# Heavy-chain swaps in an antibody Fv against a PRORP domain-containing protein

The target is the pentacotripeptide-repeat region of a PRORP domain-containing protein from Pentapetalae.

Target sequence: MISGLATSGDLDAARRVFEQMQTRNVVSWTAMINAYVRNERAQEAFELFQRMHLDNVRPNESTLVSLLQAFKNWEA

Starting Fv, with heavy (HC) and light (LC) chains each numbered sequentially: VH: QVQLVQSGAEVKKPGSSVKVSCKASGGSLIFFPVSWVRQAPGQGLEWMGRIFPLFGSTNYAQKFQGRVTITADKSTSTAYMELSSLRSEDTAVYYCARTLLYFEEGKHDWGMDVWGQGTAVTVSS VL: DIQMTQSPSSLSASVGDRVTITCRASQSFNSYVSWYQQKPGKAPKLLIYATSILQSGVPSRFSGSGSGTDFTLTITSLQPEDFATYYCQQSSLSGYTFGQGTKVEIK

Structure prediction before any mutation:
Amino acid sequence: MISGLATSGDLDAARRVFEQMQTRNVVSWTAMINAYVRNERAQEAFELFQRMHLDNVRPNESTLVSLLQAFKNWEA
Amino acid sequence: QVQLVQSGAEVKKPGSSVKVSCKASGGSLIFFPVSWVRQAPGQGLEWMGRIFPLFGSTNYAQKFQGRVTITADKSTSTAYMELSSLRSEDTAVYYCARTLLYFEEGKHDWGMDVWGQGTAVTVSS
Amino acid sequence: DIQMTQSPSSLSASVGDRVTITCRASQSFNSYVSWYQQKPGKAPKLLIYATSILQSGVPSRFSGSGSGTDFTLTITSLQPEDFATYYCQQSSLSGYTFGQGTKVEIK
């Protein structure tokens, strides 16, 4: 659901689905973060990454690669 | 609970350098920017700069550009601040702080939610 | 650089009083403001971020507001433990700056 909404370019809908989930795992966090990265919304992606860490969800390599790309673009 | 533990107090002579460490315990620093803020006796807070350890990116306050170097060791979750060419005016307590991004409606805030205990640095001849 | 000017520099108030501290930016900027409390000999403590959002564990008697260049920290019922110095902070791309501080003395 999140991935489908994000692929169609409706990030606000994808974020609402994400926020309504009772539990969020590394897959759901990564999907939302990647959606923001693909749409050049680095600040939202990084804010979610901070929240992921604060919620004790350990990021995987895919999440970190996506954020590195977004951060390089944001700083440029 | 994340705690930031800084190295101990230092007494330095003018013209020398000081390097202060800031180690995270109970969590990691590499996923957050780390800022350095100083406070001279009886004075306010002065931001010196920050590092984003995961990316190696630094940003320094213009006043300290050329004298300050901020680094991080990802394997030990430790940040460092080195200030060179010390003068008596550099006598201060030096703090490290974890920095969080809040972003909404195109606006941002980089707030400092966890602070180290401070490191007193005295510069005297 | 964006300068932050706090007002007043110091104040005295009684327990139970309403206290208001203002912070004015030298120019309009596209970011929020944070507020910190500092007690003597201690590191600063984040009270408010994003202009108006209470940091976890901060009593509800603290509140923040403002926009543009003018920002306010309010304590609605001053308590003895609120004796401290308060700082505002901006975090623009040009660098972070703090206000010069407001010392709140009780009685």

All structures and binding changes described here are computed predictions, not measurements.

## HC leucine 100 to threonine

The variant with HC leucine 100 changed to threonine is predicted to bind less tightly than the starting design. Leu100, in CDR-H3, only grazes target Gln50 and Leu54, yet the smaller, more polar threonine leaves the complex without a reliable pose. Leucine may matter more than its light contact suggests, perhaps by supporting the loop.

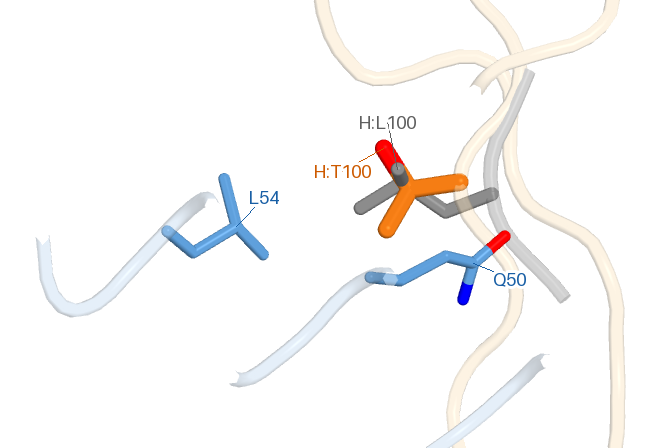
HC leucine 100 to threonine, laid onto the earlier design's pose near target Gln50 and Leu54, with the old side chain gray, the new one orange and target residues blue. The close-ups each come from a single predicted structure, whose polar contacts are dashed; the discussion ignores those that don't recur across predictions.

## HC histidine 108 to phenylalanine

Swapping HC histidine 108 to phenylalanine is expected to lower affinity for the target. His108, in CDR-H3, just brushes target Gln43, and the variant cannot be placed with confidence. Phenylalanine keeps a ring but lacks histidine's hydrogen-bonding nitrogens, although so faint a contact does little to explain the result.

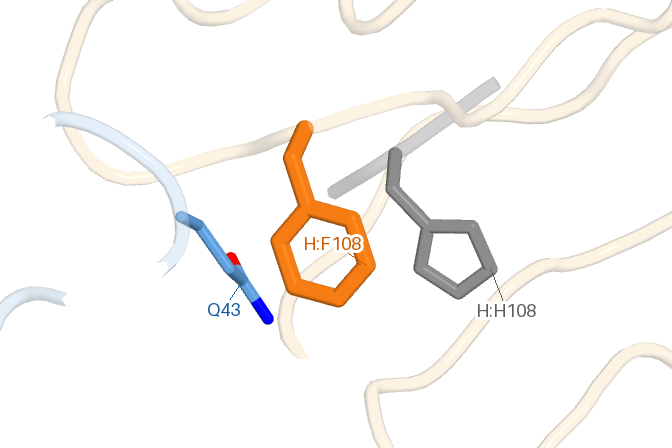
HC histidine 108 to phenylalanine, shown with target Gln43.

## HC tryptophan 110 to leucine

With HC tryptophan 110 changed to leucine, predicted affinity decreases. Trp110, in CDR-H3, rests against target Phe46 and Trp74, whereas the leucine variant has no dependable pose. Leucine is hydrophobic but probably too small to replace the broad indole face against these aromatic rings. The starting design remains the best design so far.

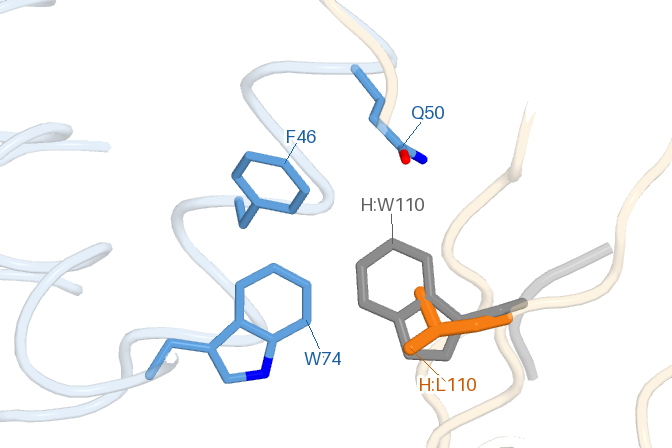
HC tryptophan 110 to leucine, shown with target Phe46, Gln50 and Trp74.

## HC proline 33 to phenylalanine

The computed verdict on HC proline 33 to phenylalanine is greatly improved binding. Pro33, in CDR-H1, scarcely reaches target Phe46, while phenylalanine packs against both Phe46 and Phe71. In CDR-H2, HC Phe52 gains contact with target Leu67, and HC Leu54 loses contact with target Phe49. The new ring probably fills space that proline leaves open beside the target's aromatic side chains. This variant becomes the best design so far, and Phe33 is carried forward.

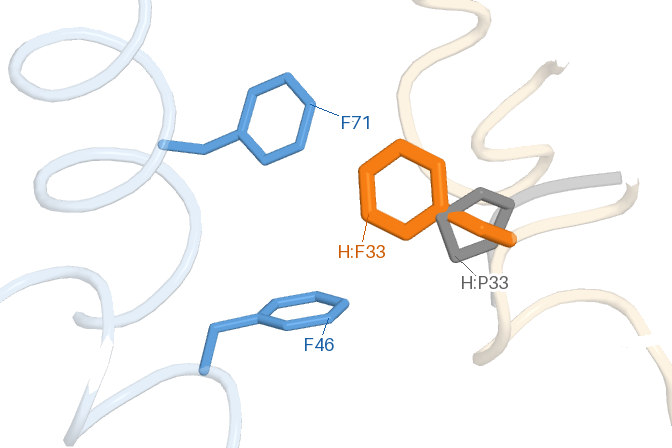
HC proline 33 to phenylalanine, shown with target Phe46 and Phe71.

## HC leucine 101 to lysine

The complex with HC leucine 101 changed to lysine is predicted to be much weaker than that of the best design so far. Leu101, in CDR-H3, lies against target Gln43 and Phe46, and its backbone hydrogen-bonds to target Gln50. Lysine keeps these interactions, adds a hydrogen bond to Gln43 and reaches target Trp74.

Elsewhere, however, HC Phe52 parts from target Leu67, HC Trp110 parts from target Phe46, and the HC Phe103 backbone loses its hydrogen bond to target Glu47. A charge beside the aromatic patch may cost more than the new hydrogen bond returns.

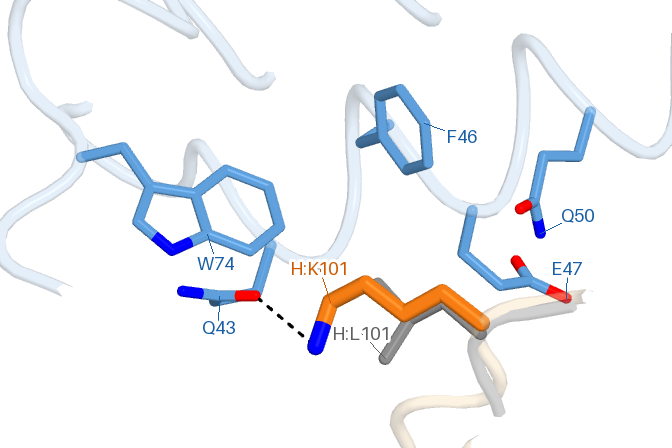
HC leucine 101 to lysine, shown with target Gln43, Phe46, Glu47, Gln50 and Trp74.

## HC phenylalanine 31 to leucine

Changing HC phenylalanine 31 to leucine is expected to reduce affinity. At this CDR-H1 position, both side chains contact target Phe49, His53 and Pro59, but in the variant HC Trp110 no longer meets target Phe46. A flat aromatic side chain may fit these target rings more closely than a branched aliphatic one.

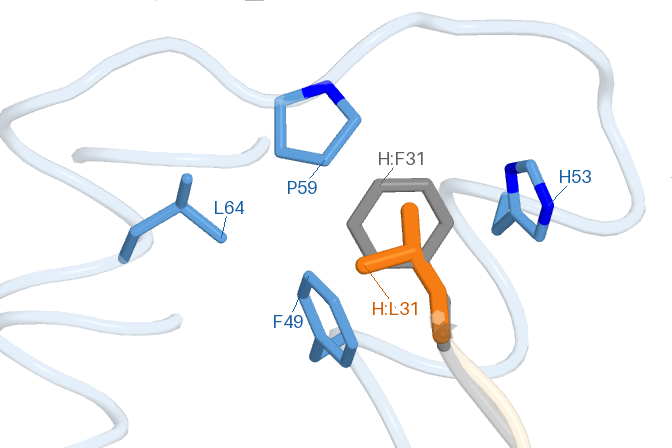
HC phenylalanine 31 to leucine, shown with target Phe49, His53, Pro59 and Leu64.

## HC phenylalanine 103 to arginine

Predicted affinity falls sharply when HC phenylalanine 103 is changed to arginine. Phe103, in CDR-H3, lies across target Gln43 and Glu44, with a backbone hydrogen bond to target Glu47. Arginine gives up these interactions, packing against Glu47 and coming close to target Arg15. The pose shifts, and HC Phe52 loses target Leu67. Although the nearby glutamates might seem to invite a positive charge, no salt bridge appears, and repulsion from Arg15 is a plausible cost.

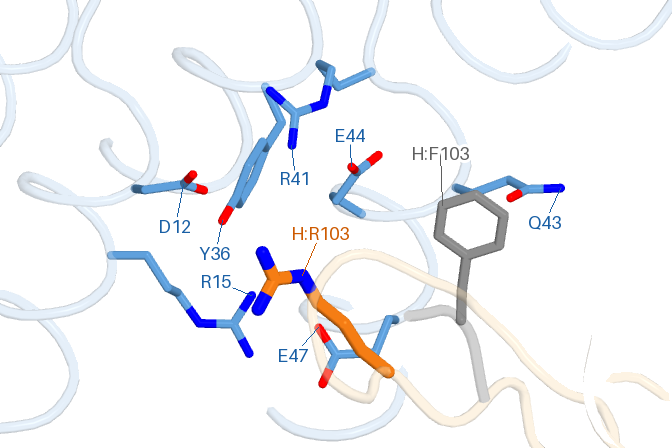
HC phenylalanine 103 to arginine, shown with target residues including Arg15, Gln43, Glu44 and Glu47.

## HC leucine 101 to isoleucine

For HC leucine 101 to isoleucine, the prediction is reduced binding. Isoleucine retains the contact with target Phe46 and the backbone hydrogen bond to target Gln50, but trades target Gln43 for Glu47 and Trp74. HC His108 now settles against Gln43, while HC Phe52 loses target Leu67 and HC Trp110 loses Phe46, as they do with lysine. Because the size and hydrophobicity are much the same, isoleucine's branch next to the backbone is a likely source of the disturbance.

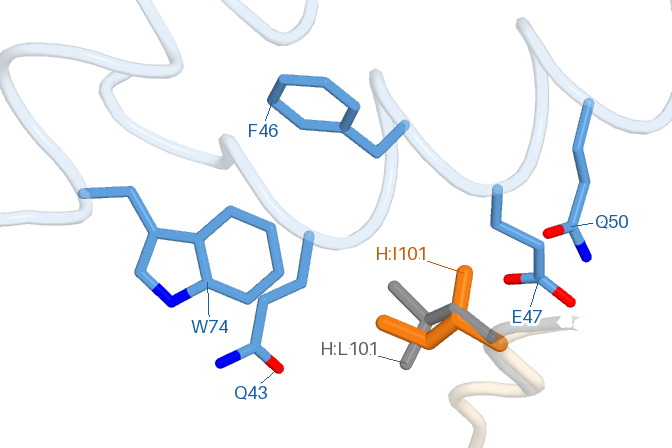
HC leucine 101 to isoleucine, shown with target Gln43, Phe46, Glu47, Gln50 and Trp74.

## HC leucine 100 to serine

The variant with HC leucine 100 changed to serine is modelled as binding far less tightly than the best design so far. In that design, Leu100 packs against target Gln50. With serine, no trustworthy pose emerges. As with threonine, a short polar side chain appears unable to supply the support that leucine gives.

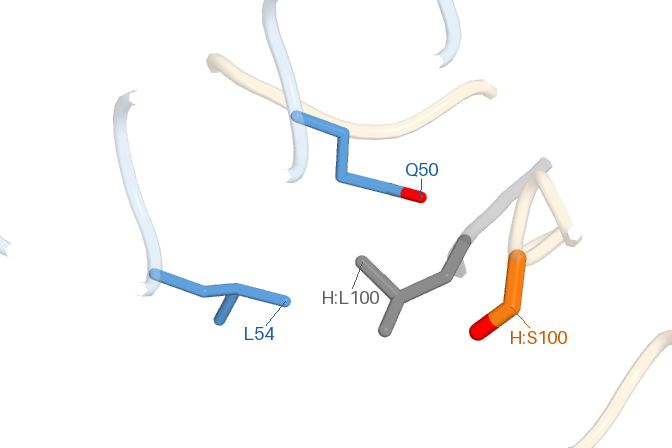
HC leucine 100 to serine, shown with target Gln50 and Leu54.

## HC leucine 100 to phenylalanine

Swapping HC leucine 100 to phenylalanine is expected to lower affinity substantially. Leucine's contact with target Gln50 again gives way to an uncertain pose. Phenylalanine is both hydrophobic and larger, so nonpolar bulk alone is not enough, and the position seems to depend on leucine's size and shape.

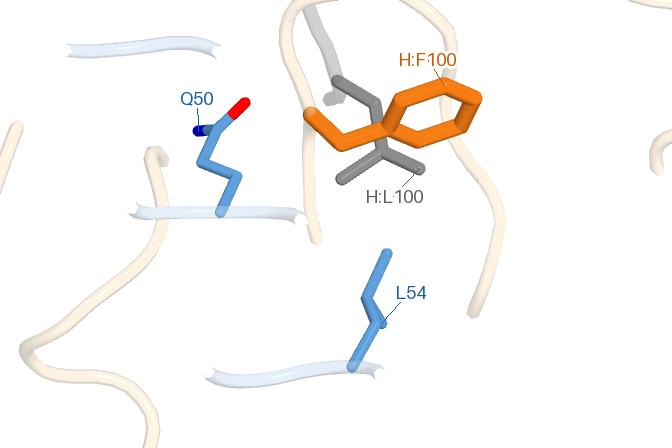
HC leucine 100 to phenylalanine, shown with target Gln50 and Leu54.

## HC phenylalanine 32 to leucine

With HC phenylalanine 32 changed to leucine, predicted affinity increases. Phe32, in CDR-H1, contacts target Gln50, His53 and Leu54, while leucine keeps Gln50 and His53 but no longer reaches Leu54. The contacts do not explain the gain, though a smaller side chain may sit more easily against this helix. Leu32 is carried forward alongside Phe33 in the new best design so far.

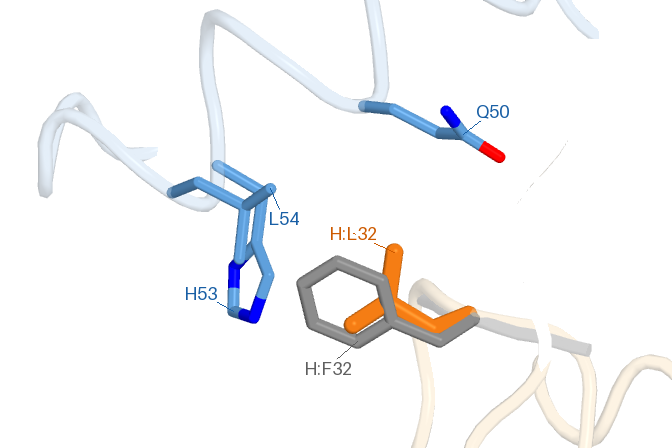
HC phenylalanine 32 to leucine, shown with target Gln50, His53 and Leu54.

## HC serine 28 to phenylalanine

The modelled outcome of HC serine 28 to phenylalanine is weaker binding. The backbone of Ser28, in CDR-H1, hydrogen-bonds to target His53. Phenylalanine loses that bond and instead lies against target Arg58. The bulky ring may move the backbone out of position, and its new contact apparently does not compensate.

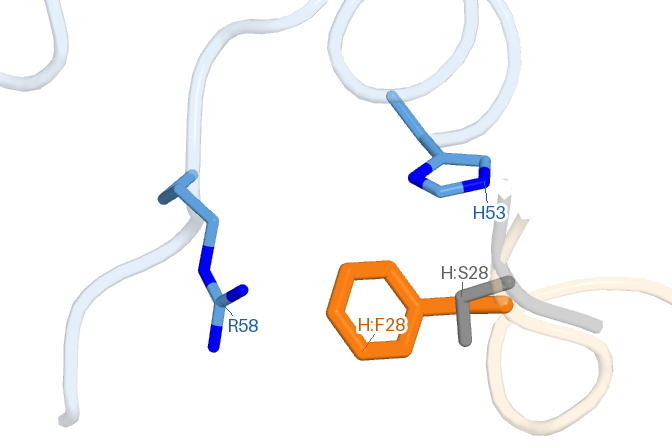
HC serine 28 to phenylalanine, shown with target His53 and Arg58.

## HC phenylalanine 33 to serine

The variant with HC phenylalanine 33 changed to serine is predicted to bind much less tightly than the best design so far. Serine makes no stable target contact where the ring packed against target Phe46 and Phe71. HC Leu54 picks up target Phe49 and Leu64, and HC Phe55 picks up Phe46, but HC Phe52 loses target Leu67 and HC Leu101 loses its contact with target Trp74. Together with the proline comparison, this suggests that position 33 needs a large hydrophobic side chain that its neighbors cannot stand in for.

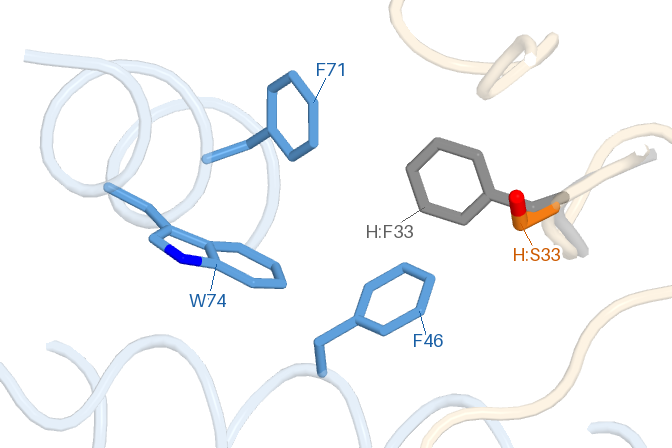
HC phenylalanine 33 to serine, shown with target Phe46, Phe71 and Trp74.

## HC phenylalanine 31 to asparagine

Changing HC phenylalanine 31 to asparagine is expected to weaken binding. Asparagine still touches target Phe49 and His53 and adds a hydrogen bond to His53, but it falls short of target Pro59. HC Leu54 gains Phe49, while HC Phe52 loses target Leu67 and HC Leu101 loses target Trp74. Neither this polar side chain nor leucine matches phenylalanine, which points to the value of the ring itself.

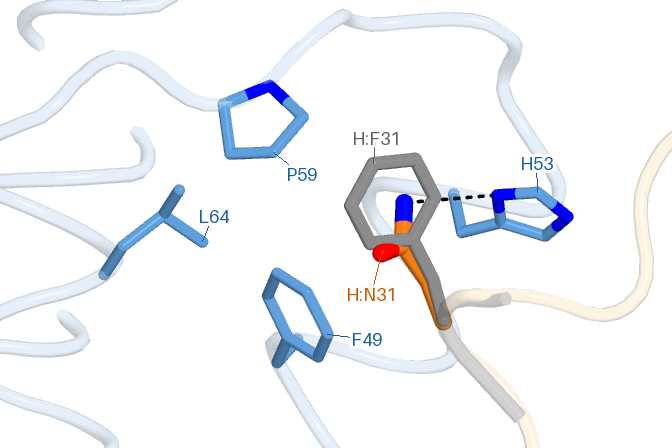
HC phenylalanine 31 to asparagine, shown with target Phe49, His53, Pro59 and Leu64.

## HC leucine 101 to phenylalanine

Predicted affinity is roughly maintained when HC leucine 101 is changed to phenylalanine. The ring preserves leucine's packing against target Gln43, Phe46 and Trp74, keeps the backbone hydrogen bond to target Gln50 and also touches target Glu47. Unlike lysine and isoleucine, it costs no contacts elsewhere. The position seems to accept nonpolar side chains that branch farther from the backbone. With no clear gain, Leu101 stays.

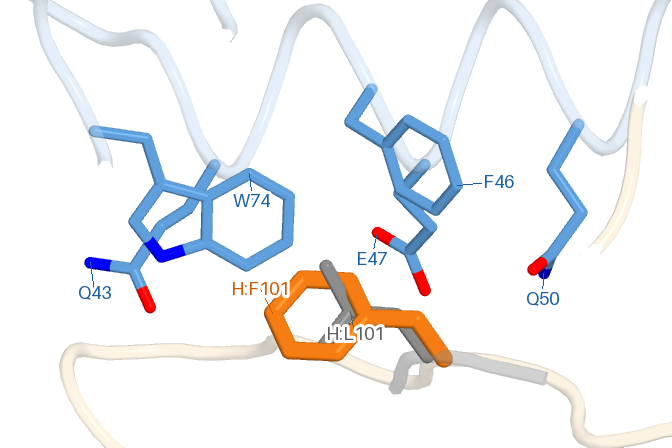
HC leucine 101 to phenylalanine, shown with target Gln43, Phe46, Glu47, Gln50 and Trp74.

## HC leucine 100 to tyrosine

The computed verdict on HC leucine 100 to tyrosine is greatly reduced binding. Both side chains lie against target Gln50 and Leu54, so the contacts alone do not account for the loss. Given the result with phenylalanine, an aromatic ring may be too bulky or rigid here.

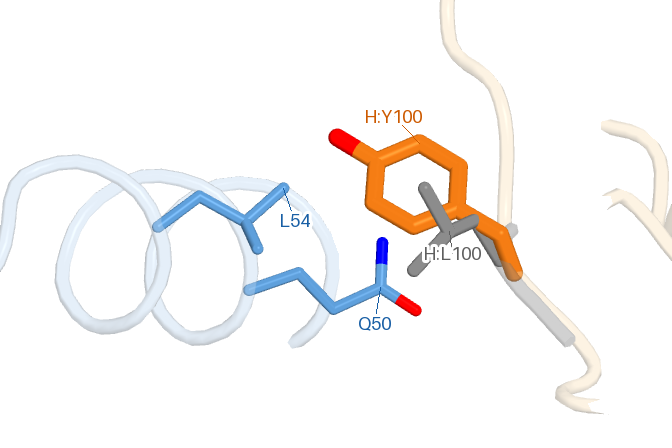
HC leucine 100 to tyrosine, shown with target Gln50 and Leu54.

## HC tyrosine 102 to isoleucine

The variant with HC tyrosine 102 changed to isoleucine is predicted to bind less tightly than the best design so far. Tyr102, in CDR-H3, only skims target Glu47, and isoleucine has no lasting target contact. The neighboring HC Phe103 also loses its backbone hydrogen bond to Glu47, so tyrosine may help hold the loop in the shape that bond requires.

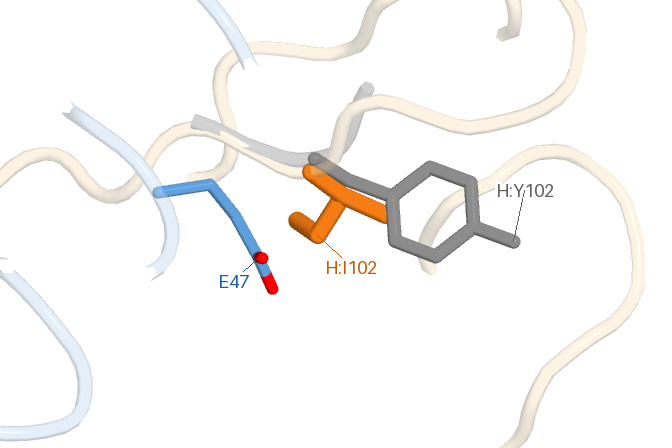
HC tyrosine 102 to isoleucine, shown with target Glu47.

## Final design

The best design overall combines HC proline 33 to phenylalanine with HC phenylalanine 32 to leucine and leaves the LC unchanged. It is predicted to bind far more tightly than the starting design, with a confidently modelled interface.

Final sequence: VH: QVQLVQSGAEVKKPGSSVKVSCKASGGSLIFLFVSWVRQAPGQGLEWMGRIFPLFGSTNYAQKFQGRVTITADKSTSTAYMELSSLRSEDTAVYYCARTLLYFEEGKHDWGMDVWGQGTAVTVSS VL: DIQMTQSPSSLSASVGDRVTITCRASQSFNSYVSWYQQKPGKAPKLLIYATSILQSGVPSRFSGSGSGTDFTLTITSLQPEDFATYYCQQSSLSGYTFGQGTKVEIK

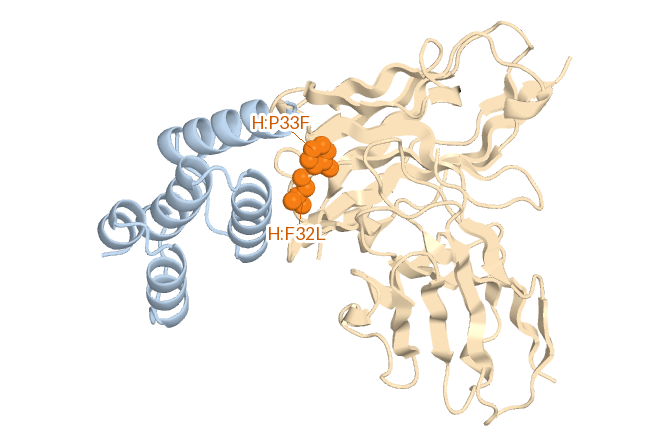
The whole final complex, with the target pale blue, the binder pale orange and the side chains that differ from the start as orange spheres.

## What the target wants from a binder

The predictions favor hydrophobic heavy-chain side chains covering a largely helical face of the target, centered on Phe46, Phe71 and Trp74. Aromatic rings at HC 33 and 110 suit this patch, as does leucine or phenylalanine at HC 101. HC Phe52 and Phe55 extend the coverage to target Leu67 and Leu68, although neither is varied here.

Along target Phe49, Gln50, His53 and Leu54, the favored side chains are phenylalanine at HC 31 and leucine at HC 32 and 100. Position 100 appears especially selective, with smaller polar and larger aromatic replacements all faring worse. Backbone hydrogen bonds from HC Ser28, Leu101 and Phe103 to target His53, Gln50 and Glu47, respectively, appear worth preserving, as do HC Tyr102 and His108 despite their light contacts.

The predictions disfavor positive charge at HC 101 and 103, isoleucine at HC 101 and 102, a bulky ring at HC 28, and smaller side chains at HC 31, 33 and 110. On this surface, an added hydrogen bond or contact does not appear to pay when it disturbs the surrounding hydrophobic packing.